Scientist: The target is subunit beta of an archaeal acetate--CoA ligase [ADP-forming] II.

Target sequence: MLPEYELLSYEDSRQLAAKYGLPLVKGRRFRTLDEAKKIIHEFKPPFVLKVIGPGVMHKTEKRLIALNLESLDEISVAMDKLMRNAKGMNVDGFLMQEQKAGVELIIGGKRDTAFGAVVLFGSGGIMAELYGDVAMRVAPLSRKDALDMISETKARAFFTERGFRGRRADEEHVIKLLMETSRLMLNEQRVMELDFNPVIADSREAVIVDARILV

Starting minibinder: MKEIYATIRESTYNGKEVKEIRLKSNLGKKEAEEFAKIAGGRFILEVGDKEPILYTSPLYSRFSLIANLLLAKQELSKKIGDLELHIKFE

This is the structural model for those sequences.
Amino acid sequence: MLPEYELLSYEDSRQLAAKYGLPLVKGRRFRTLDEAKKIIHEFKPPFVLKVIGPGVMHKTEKRLIALNLESLDEISVAMDKLMRNAKGMNVDGFLMQEQKAGVELIIGGKRDTAFGAVVLFGSGGIMAELYGDVAMRVAPLSRKDALDMISETKARAFFTERGFRGRRADEEHVIKLLMETSRLMLNEQRVMELDFNPVIADSREAVIVDARILV
Amino acid sequence: MKEIYATIRESTYNGKEVKEIRLKSNLGKKEAEEFAKIAGGRFILEVGDKEPILYTSPLYSRFSLIANLLLAKQELSKKIGDLELHIKFE
């Protein structure tokens, strides 16, 4: 029998993460352009637009996300495009977010039959997915565990004084997220898997852009 | 060098959408099955004369699947020595 899991909704994921001090990037839900007009002033461009709905939870694809939006006119065009791409899906509306720039990272958690709660860290993009550039530790994490996880991946280059390819981040923000993820996994037994991808980090903060929490 | 190639794709299993992980290796049958059992945990595992195949929910993330495979590599390496793991998404 296939395991039966459920993805938490956007709002449930946001509330659970907030309980542990895990910051999701600012976001507001809306359905219509008139609603977007009312909320757009709360955000700094560029904007990100995502499709939200029960059908979307099974098809998290880049075709359902629009990036680099600078104006309400661009948001309007993106809404039309996204609705065409979401044709046939059960859609509740859209999520507007501020687009963050910085070092892209992945933080994860899983409940392993042998090890219990395990926390995962990797650099974003192909390094984690193609080259298996991922560090793992059994929860609870000490601060030293979090430091070691970062240093074991190629993402460590972004946390040096020089950074890498013009990008630099302060690892203290990432250490905090790793330790809070550890606490979430230990305290929330129903969570089978979580995936914060990407986490965007720079010198001032580390924020979760997208959260998938499987129960 | 001992090597495992994991190919992950969207597929169907008994009419339901799944993520499928095919595990091709130069390991002995017993070692290949042990790797698959560790990597799969609660996933559906098919073994036999062919390469092991794991099936899981389409909701399971790519990152978590990578973690499953890396944990299995780590654990099996304790018994059989260094092991290379190659992961491909189709």
């Amino acid at each position: 029998m296939l395991p039966e899991y459920e993805l938490l909704s956007y709002e449930d994921s946001r509330q659970l993460a907030a309980k542990y001090g895990l910051p999701l990037v600012k976001g507001r839900r809306f359905r219509t352009l008139d609603e977007a007009k009312k909320i757009i002033h709360e955000f700094k461009p560029p904007f990100v637009l995502k499709v939200i709905g029960p059908g979307v939870m099974h098809k998290t694809e880049k075709r359902l996300i629009a990036l680099n939006l600078e104006s309400l006119d661009e948001i309007s065009v993106a809404m039309d495009k996204l609705m065409r791409n979401a044709k046939g899906m059960n859609v509740d509306g859209f999520l507007m977010q501020e687009q963050k720039a910085g070092v892209e990272l992945i933080i994860g958690g899983k409940r392993d039959t042998a090890f219990g709660a395990v926390v995962l860290f990797g650099s974003g993009g192909i390094m984690a997915e193609l080259y298996g550039d991922v560090a793992m530790r059994v929860a609870p994490l000490s601060r030293k565990d979090a430091l070691d996880m970062i240093s074991e991946t190629k993402a460590r280059a972004f946390f040096t004084e020089r950074g890498f390819r013009g990008r630099r981040a302060d690892e203290e923000h990432v250490i905090k997220l790793l330790m809070e993820t550890s606490r979430l996994m230990l305290n929330e037994q129903r969570v089978m898997e979580l995936d914060f991808n990407p986490v965007i980090a720079d010198s001032r903060e580390a924020v979760i852009v997208d959260a998938r929490i499987l129960v | 060098m001992k090597e495992i190639y994991a190919t992950i794709r969207e597929s169907t299993y008994n009419g339901k959408e799944v993520k499928e992980i095919r595990l091709k290796s130069n390991l002995g049958k017993k070692e290949a099955e042990e790797f698959a059992k560790i990597a799969g945990g609660r996933f559906i595992l098919e073994v036999g004369d062919k390469e092991p195949i794991l099936y899981t929910s389409p909701l399971y993330s790519r990152f978590s699947l990578i973690a499953n495979l890396l944990l299995a590599k780590q654990e099996l390496s304790k018994k059989i020595g260094d092991l290379e793991l190659h992961i491909k998404f189709e």

Colleague: Every structure and outcome here is predicted, and none is measured.

Scientist: What happens with I66Y and N68R together, in the binder's second helix?

Colleague: Computed binding goes down sharply from the starting design. Originally, Ile66 rests against the target's Glu129, and Asn68 hydrogen-bonds to its Lys110. The variant cannot be placed reliably on the target, so its contacts are unknown. Arginine may repel that lysine, or tyrosine may be too bulky, but neither replacement can be singled out.

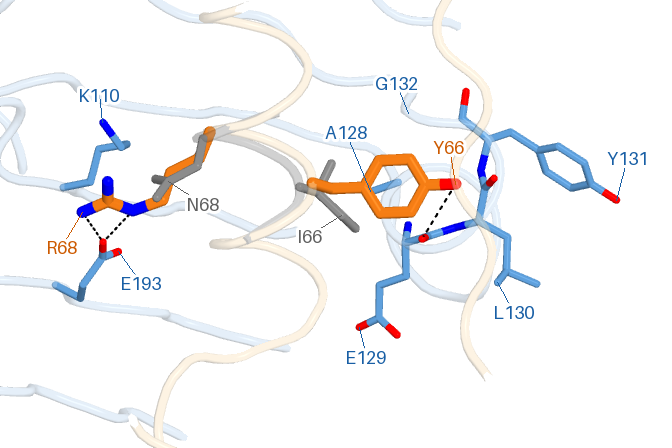
I66Y and N68R near target Lys110 and Glu129, with old side chains gray, new ones orange and target residues blue. In every panel, a dashed line is a polar contact in that particular model; only those that persist from model to model count as bonds in the text.

Scientist: What about F63Y with L71R, in the same helix?

Colleague: That pair is predicted to be very harmful, again leaving no dependable model of the complex. The binder's Phe63 normally sits among target residues including Ile106, Leu120, Phe121 and Val134, while its Leu71 meets target Phe115 and Met136. Both replacements bring polar groups to largely nonpolar surfaces, which could be costly.

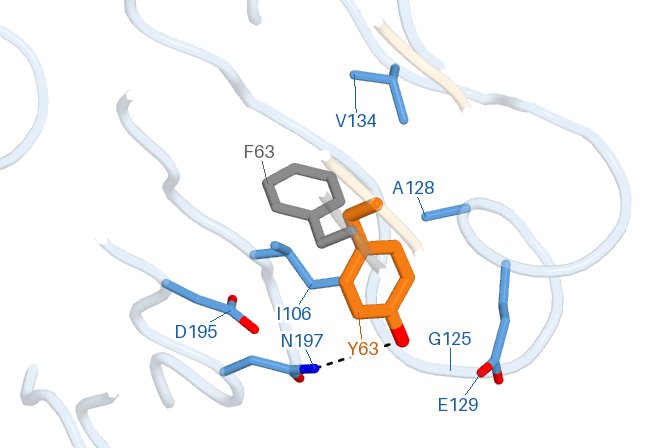
F63Y with target Ile106, Val134 and Asp195.

Scientist: And L59Q, in the loop before that helix?

Colleague: It is predicted to destabilize the complex. Glutamine keeps the backbone hydrogen bond to target Arg212 but loses leucine's contacts with target Leu7 and Leu214. This suggests that the nonpolar side chain contributes something the backbone alone cannot.

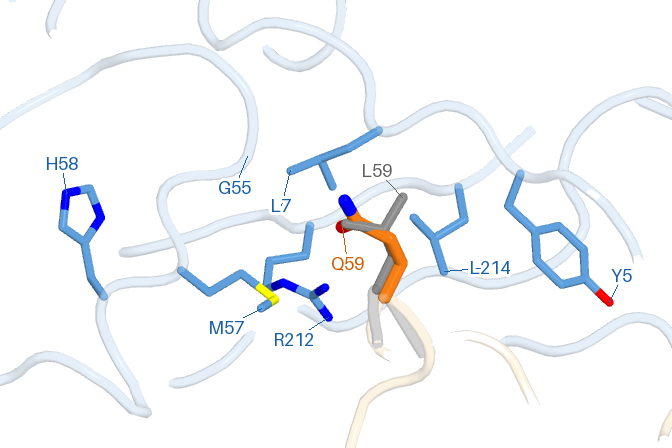
L59Q with target Leu7, Arg212 and Leu214.

Scientist: How does L59V fare alongside L70F, in the second helix?

Colleague: Computed binding drops far below that of the starting design, and no trustworthy arrangement emerges. Valine may be too short to reach the target's leucines, or phenylalanine may crowd target Gly132 and Val134, where the binder's Leu70 lies. This variant cannot separate those possibilities.

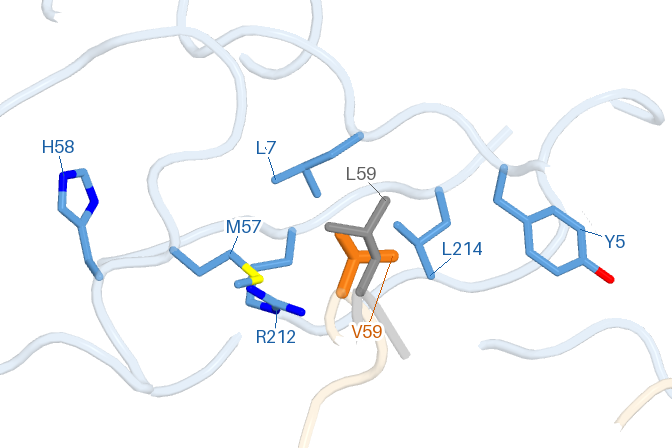
L59V with target Tyr5, Leu7 and Leu214.

Scientist: What does L71R do by itself?

Colleague: It is predicted to be harmless, with no gain, so it is not kept. Arginine still touches target Phe115 and trades the Met136 contact for a salt bridge to target Asp112, perhaps offset by the positive charge of target Lys110 nearby. That points to F63Y, alone or in combination, as the problem in the earlier pair.

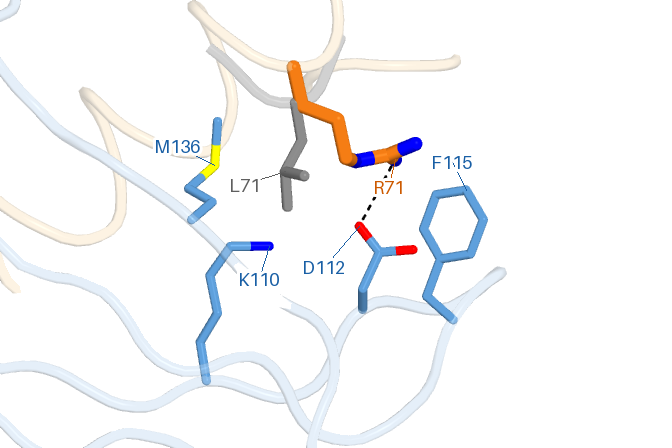
L71R with target Lys110, Asp112, Phe115 and Met136.

Scientist: What about I53T, in the binder's fourth strand?

Colleague: Computed binding stays about level. Neither isoleucine nor threonine makes lasting contact with the target, which probably explains the indifference. The starting sequence remains the best design so far.

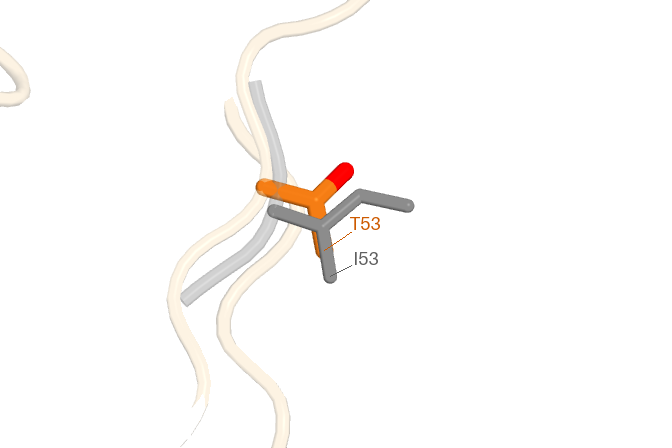
I53T, with no target residue close enough to draw.

Scientist: Suppose V18M, in the second strand, comes with L70V?

Colleague: Predicted stability hardly changes, and neither replacement is kept. Methionine touches target Leu2 just as Val18 does. The shorter Val70 meets target Met136 instead of Gly132 and Val134, while the binder's Ile44 loses touch with target Met1. Both edited positions seem to allow some variation among nonpolar side chains, though opposing effects could be cancelling.

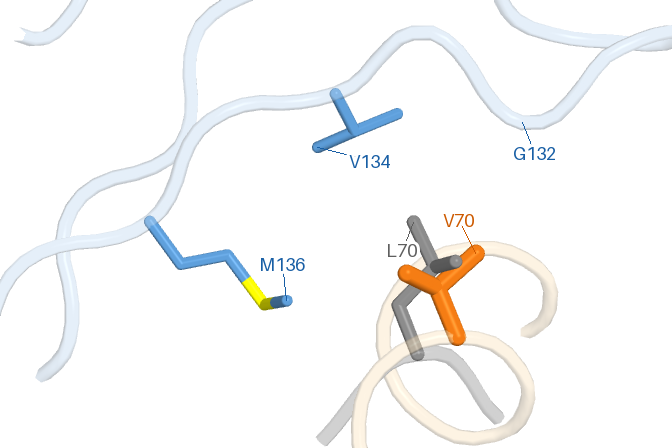
L70V with target Gly132, Val134 and Met136.

Scientist: And K16R in the second strand, with Y60V in the loop before the second helix?

Colleague: Computed binding goes up, making this the best design so far. Arg16 lies against target Leu2 as lysine does, and Val60 preserves tyrosine's contact with target Tyr5. The binder's Ser61 stops leaning on target Asp195. These contacts do not explain the gain, and neither replacement can claim it alone. Both carry forward.

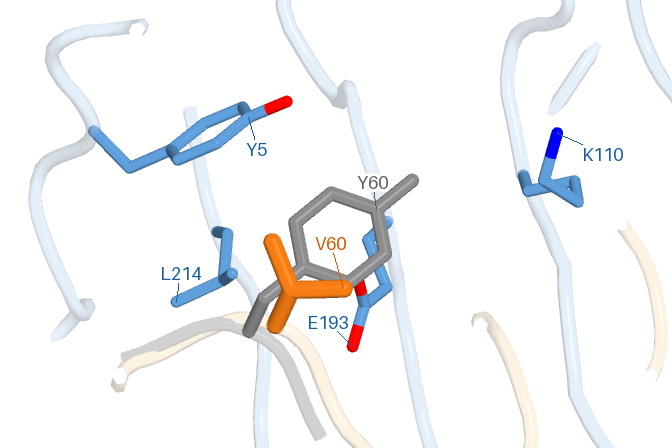
Y60V with target Tyr5, Glu193 and Leu214.

Scientist: On that background, what does F63L do?

Colleague: It is predicted to be harmless but no improvement, so Phe63 stays. Leucine retains target Ile106, Leu120 and Val134 while giving up Gly108 and Phe121, and the binder's Ala67 picks up target Lys110. With the F63Y pair in mind, I infer that this pocket cares more about nonpolar character than about an aromatic ring.

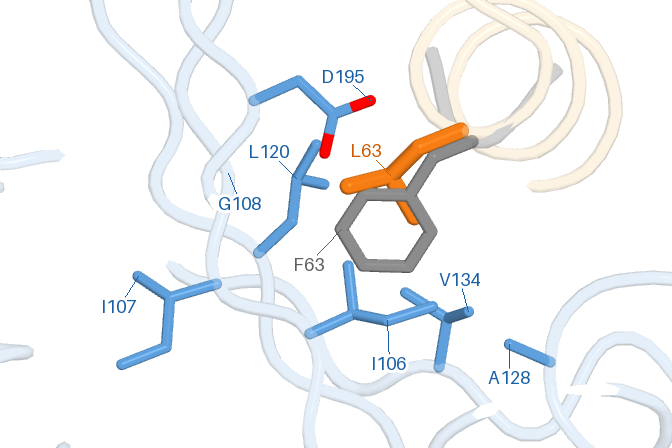
F63L with target Ile106, Gly108, Leu120 and Val134.

Scientist: What about A67I, one helical turn along?

Colleague: The prediction is a less stable complex. Alanine touches target Leu120, and isoleucine reaches Lys110 and Met136 as well, yet the binder's Phe63 loses contact with target Phe121. The extra bulk may keep the helix from settling, so touching more of the target need not mean a better fit.

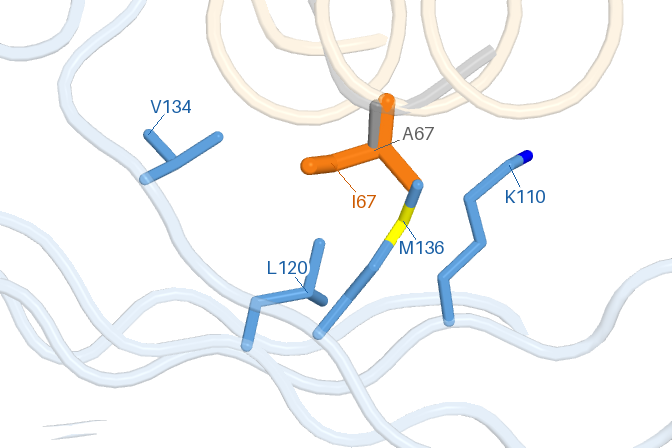
A67I with target Lys110, Leu120 and Met136.

Scientist: How about R16I together with I44W, in the third strand?

Colleague: Together they lower computed binding. The binder's Arg16 and Ile44 both lie against target Leu2 beforehand. Afterward, Ile16 has no consistent partner and Trp44 keeps only target Met1. A looser hold on the target's N-terminal end is a plausible cause, though either replacement could be responsible.

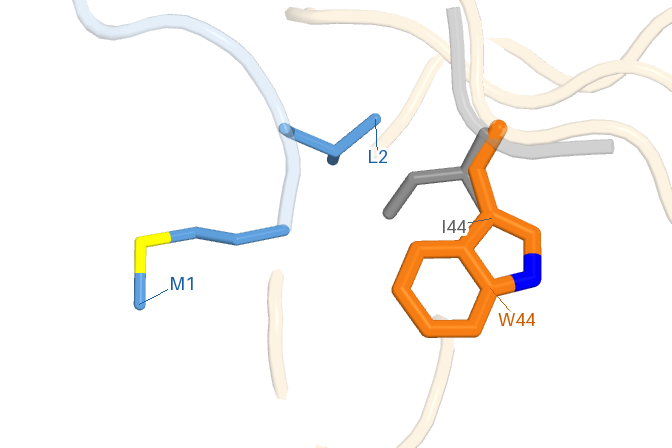
I44W with target Met1 and Leu2.

Scientist: Back in the loop, what happens with L59R?

Colleague: This replacement is predicted to be harmful. In the best design so far, Leu59 nestles against target Tyr5, Met57 and Leu214. Arginine keeps Leu214 and the backbone bond to target Arg212, and adds a hydrogen bond to Tyr5's backbone. However, packing with Tyr5 and Met57 disappears, as does the salt bridge from binder Arg62 to target Glu129. As with glutamine, a polar side chain seems a poor substitute here.

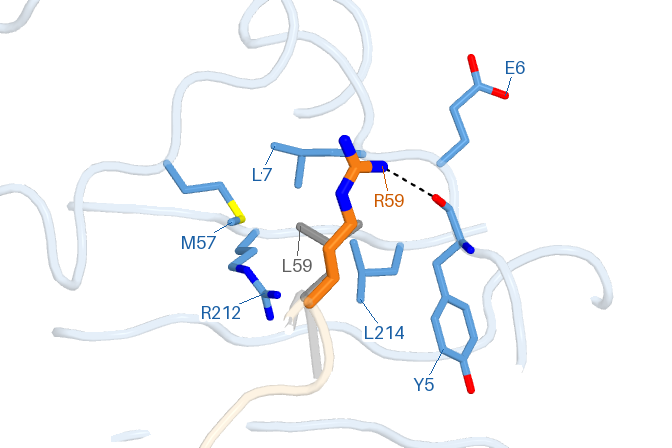
L59R with target Tyr5, Met57, Arg212 and Leu214.

Scientist: And A67G, in the second helix?

Colleague: It is predicted to stabilize the complex, and this variant becomes the best design so far. Where alanine presses on target Leu120, glycine only grazes Leu120 and Met136, and the binder's Ser61 gains a hydrogen bond to target Asp195. Glycine usually costs a helix some stability, but alongside the isoleucine result, this suggests that space is tight and less bulk lets neighboring residues sit better.

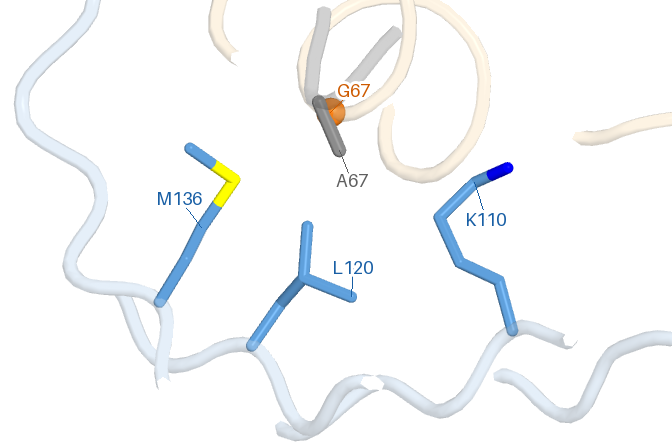
A67G with target Lys110, Leu120 and Met136.

Scientist: What does I87M do, in the fifth strand?

Colleague: Computed binding rises, so the replacement is carried forward. Isoleucine only brushes target Glu129 and Leu130, and methionine is similarly light on target Ala128, Glu129 and Gly132. Meanwhile, the binder's Leu70 gains contact with Gly132. The flexible, unbranched methionine may help the helix settle, but such faint contacts leave the reason uncertain.

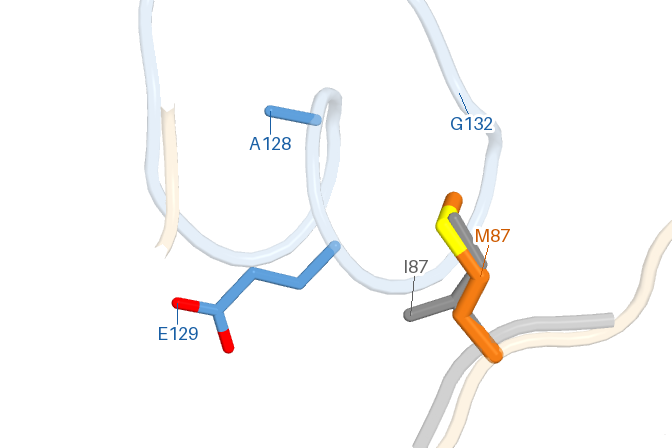
I87M with target Ala128, Glu129 and Gly132.

Scientist: What about R16L, in the second strand?

Colleague: That is predicted to destabilize the complex. In the best design so far, Arg16 both touches target Leu2 and forms a salt bridge with target Glu4. Leucine keeps only the Leu2 contact, and the binder's Phe63 exchanges target Ala128 for Ile107. Losing the charge pair is the likeliest explanation, and the earlier variant containing R16I also fits a preference for positive charge here.

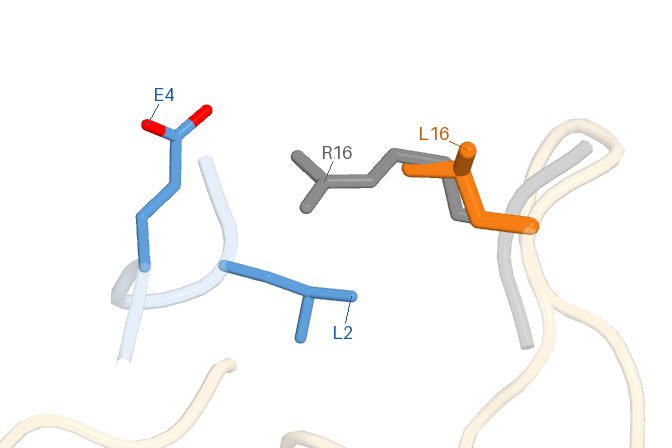
R16L with target Leu2 and Glu4.

Scientist: Which design is best overall?

Colleague: The one carrying K16R, Y60V, A67G and I87M. Its computed binding is far above that of the starting design, and its interface is modelled with confidence.

Its sequence is: MKEIYATIRESTYNGREVKEIRLKSNLGKKEAEEFAKIAGGRFILEVGDKEPILYTSPLVSRFSLIGNLLLAKQELSKKIGDLELHMKFE

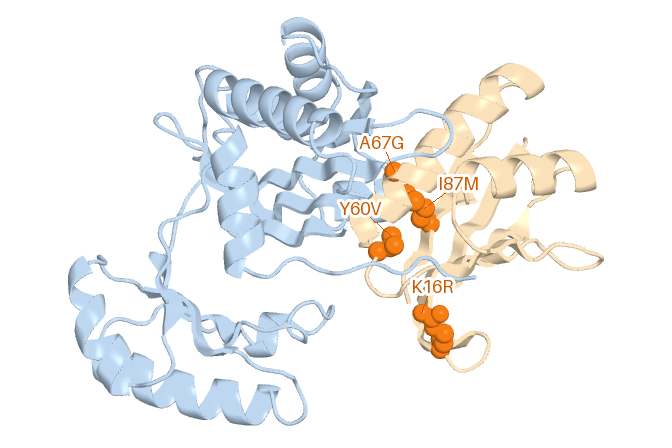
The whole final complex, with the target pale blue, the binder pale orange and side chains that differ from the start as orange spheres.

Scientist: So what does this target want from a binder?

Colleague: The predictions favor a nonpolar center on the binder's second helix and the loop before it. That means phenylalanine or leucine at 63 against target Ile106, Leu120 and Val134, leucine at 59 against target Tyr5, Met57 and Leu214, and very little bulk at 67, where glycine does best. The binder's Leu70 and Leu71 extend this surface toward target Met136 and Phe115, with some room for variation.

Polar contacts surround that center in the model. On the binder, Ser61 and Ser64 hydrogen-bond to target Glu193, Arg62 pairs with target Glu129, and Asn68 bonds to target Lys110, though no variant tests any of these alone. The binder's Val18 and Ile44 cover target Leu2, and arginine is favored at 16, within reach of target Glu4. Methionine is favored at 87, while Val60 has support only in combination with Arg16.

The predictions argue against polar side chains at binder position 59, bulk at 67 and losing the positive charge at 16. Tyrosine at 63 is probably best avoided too, as are the pairs I66Y with N68R, L59V with L70F, and R16I with I44W.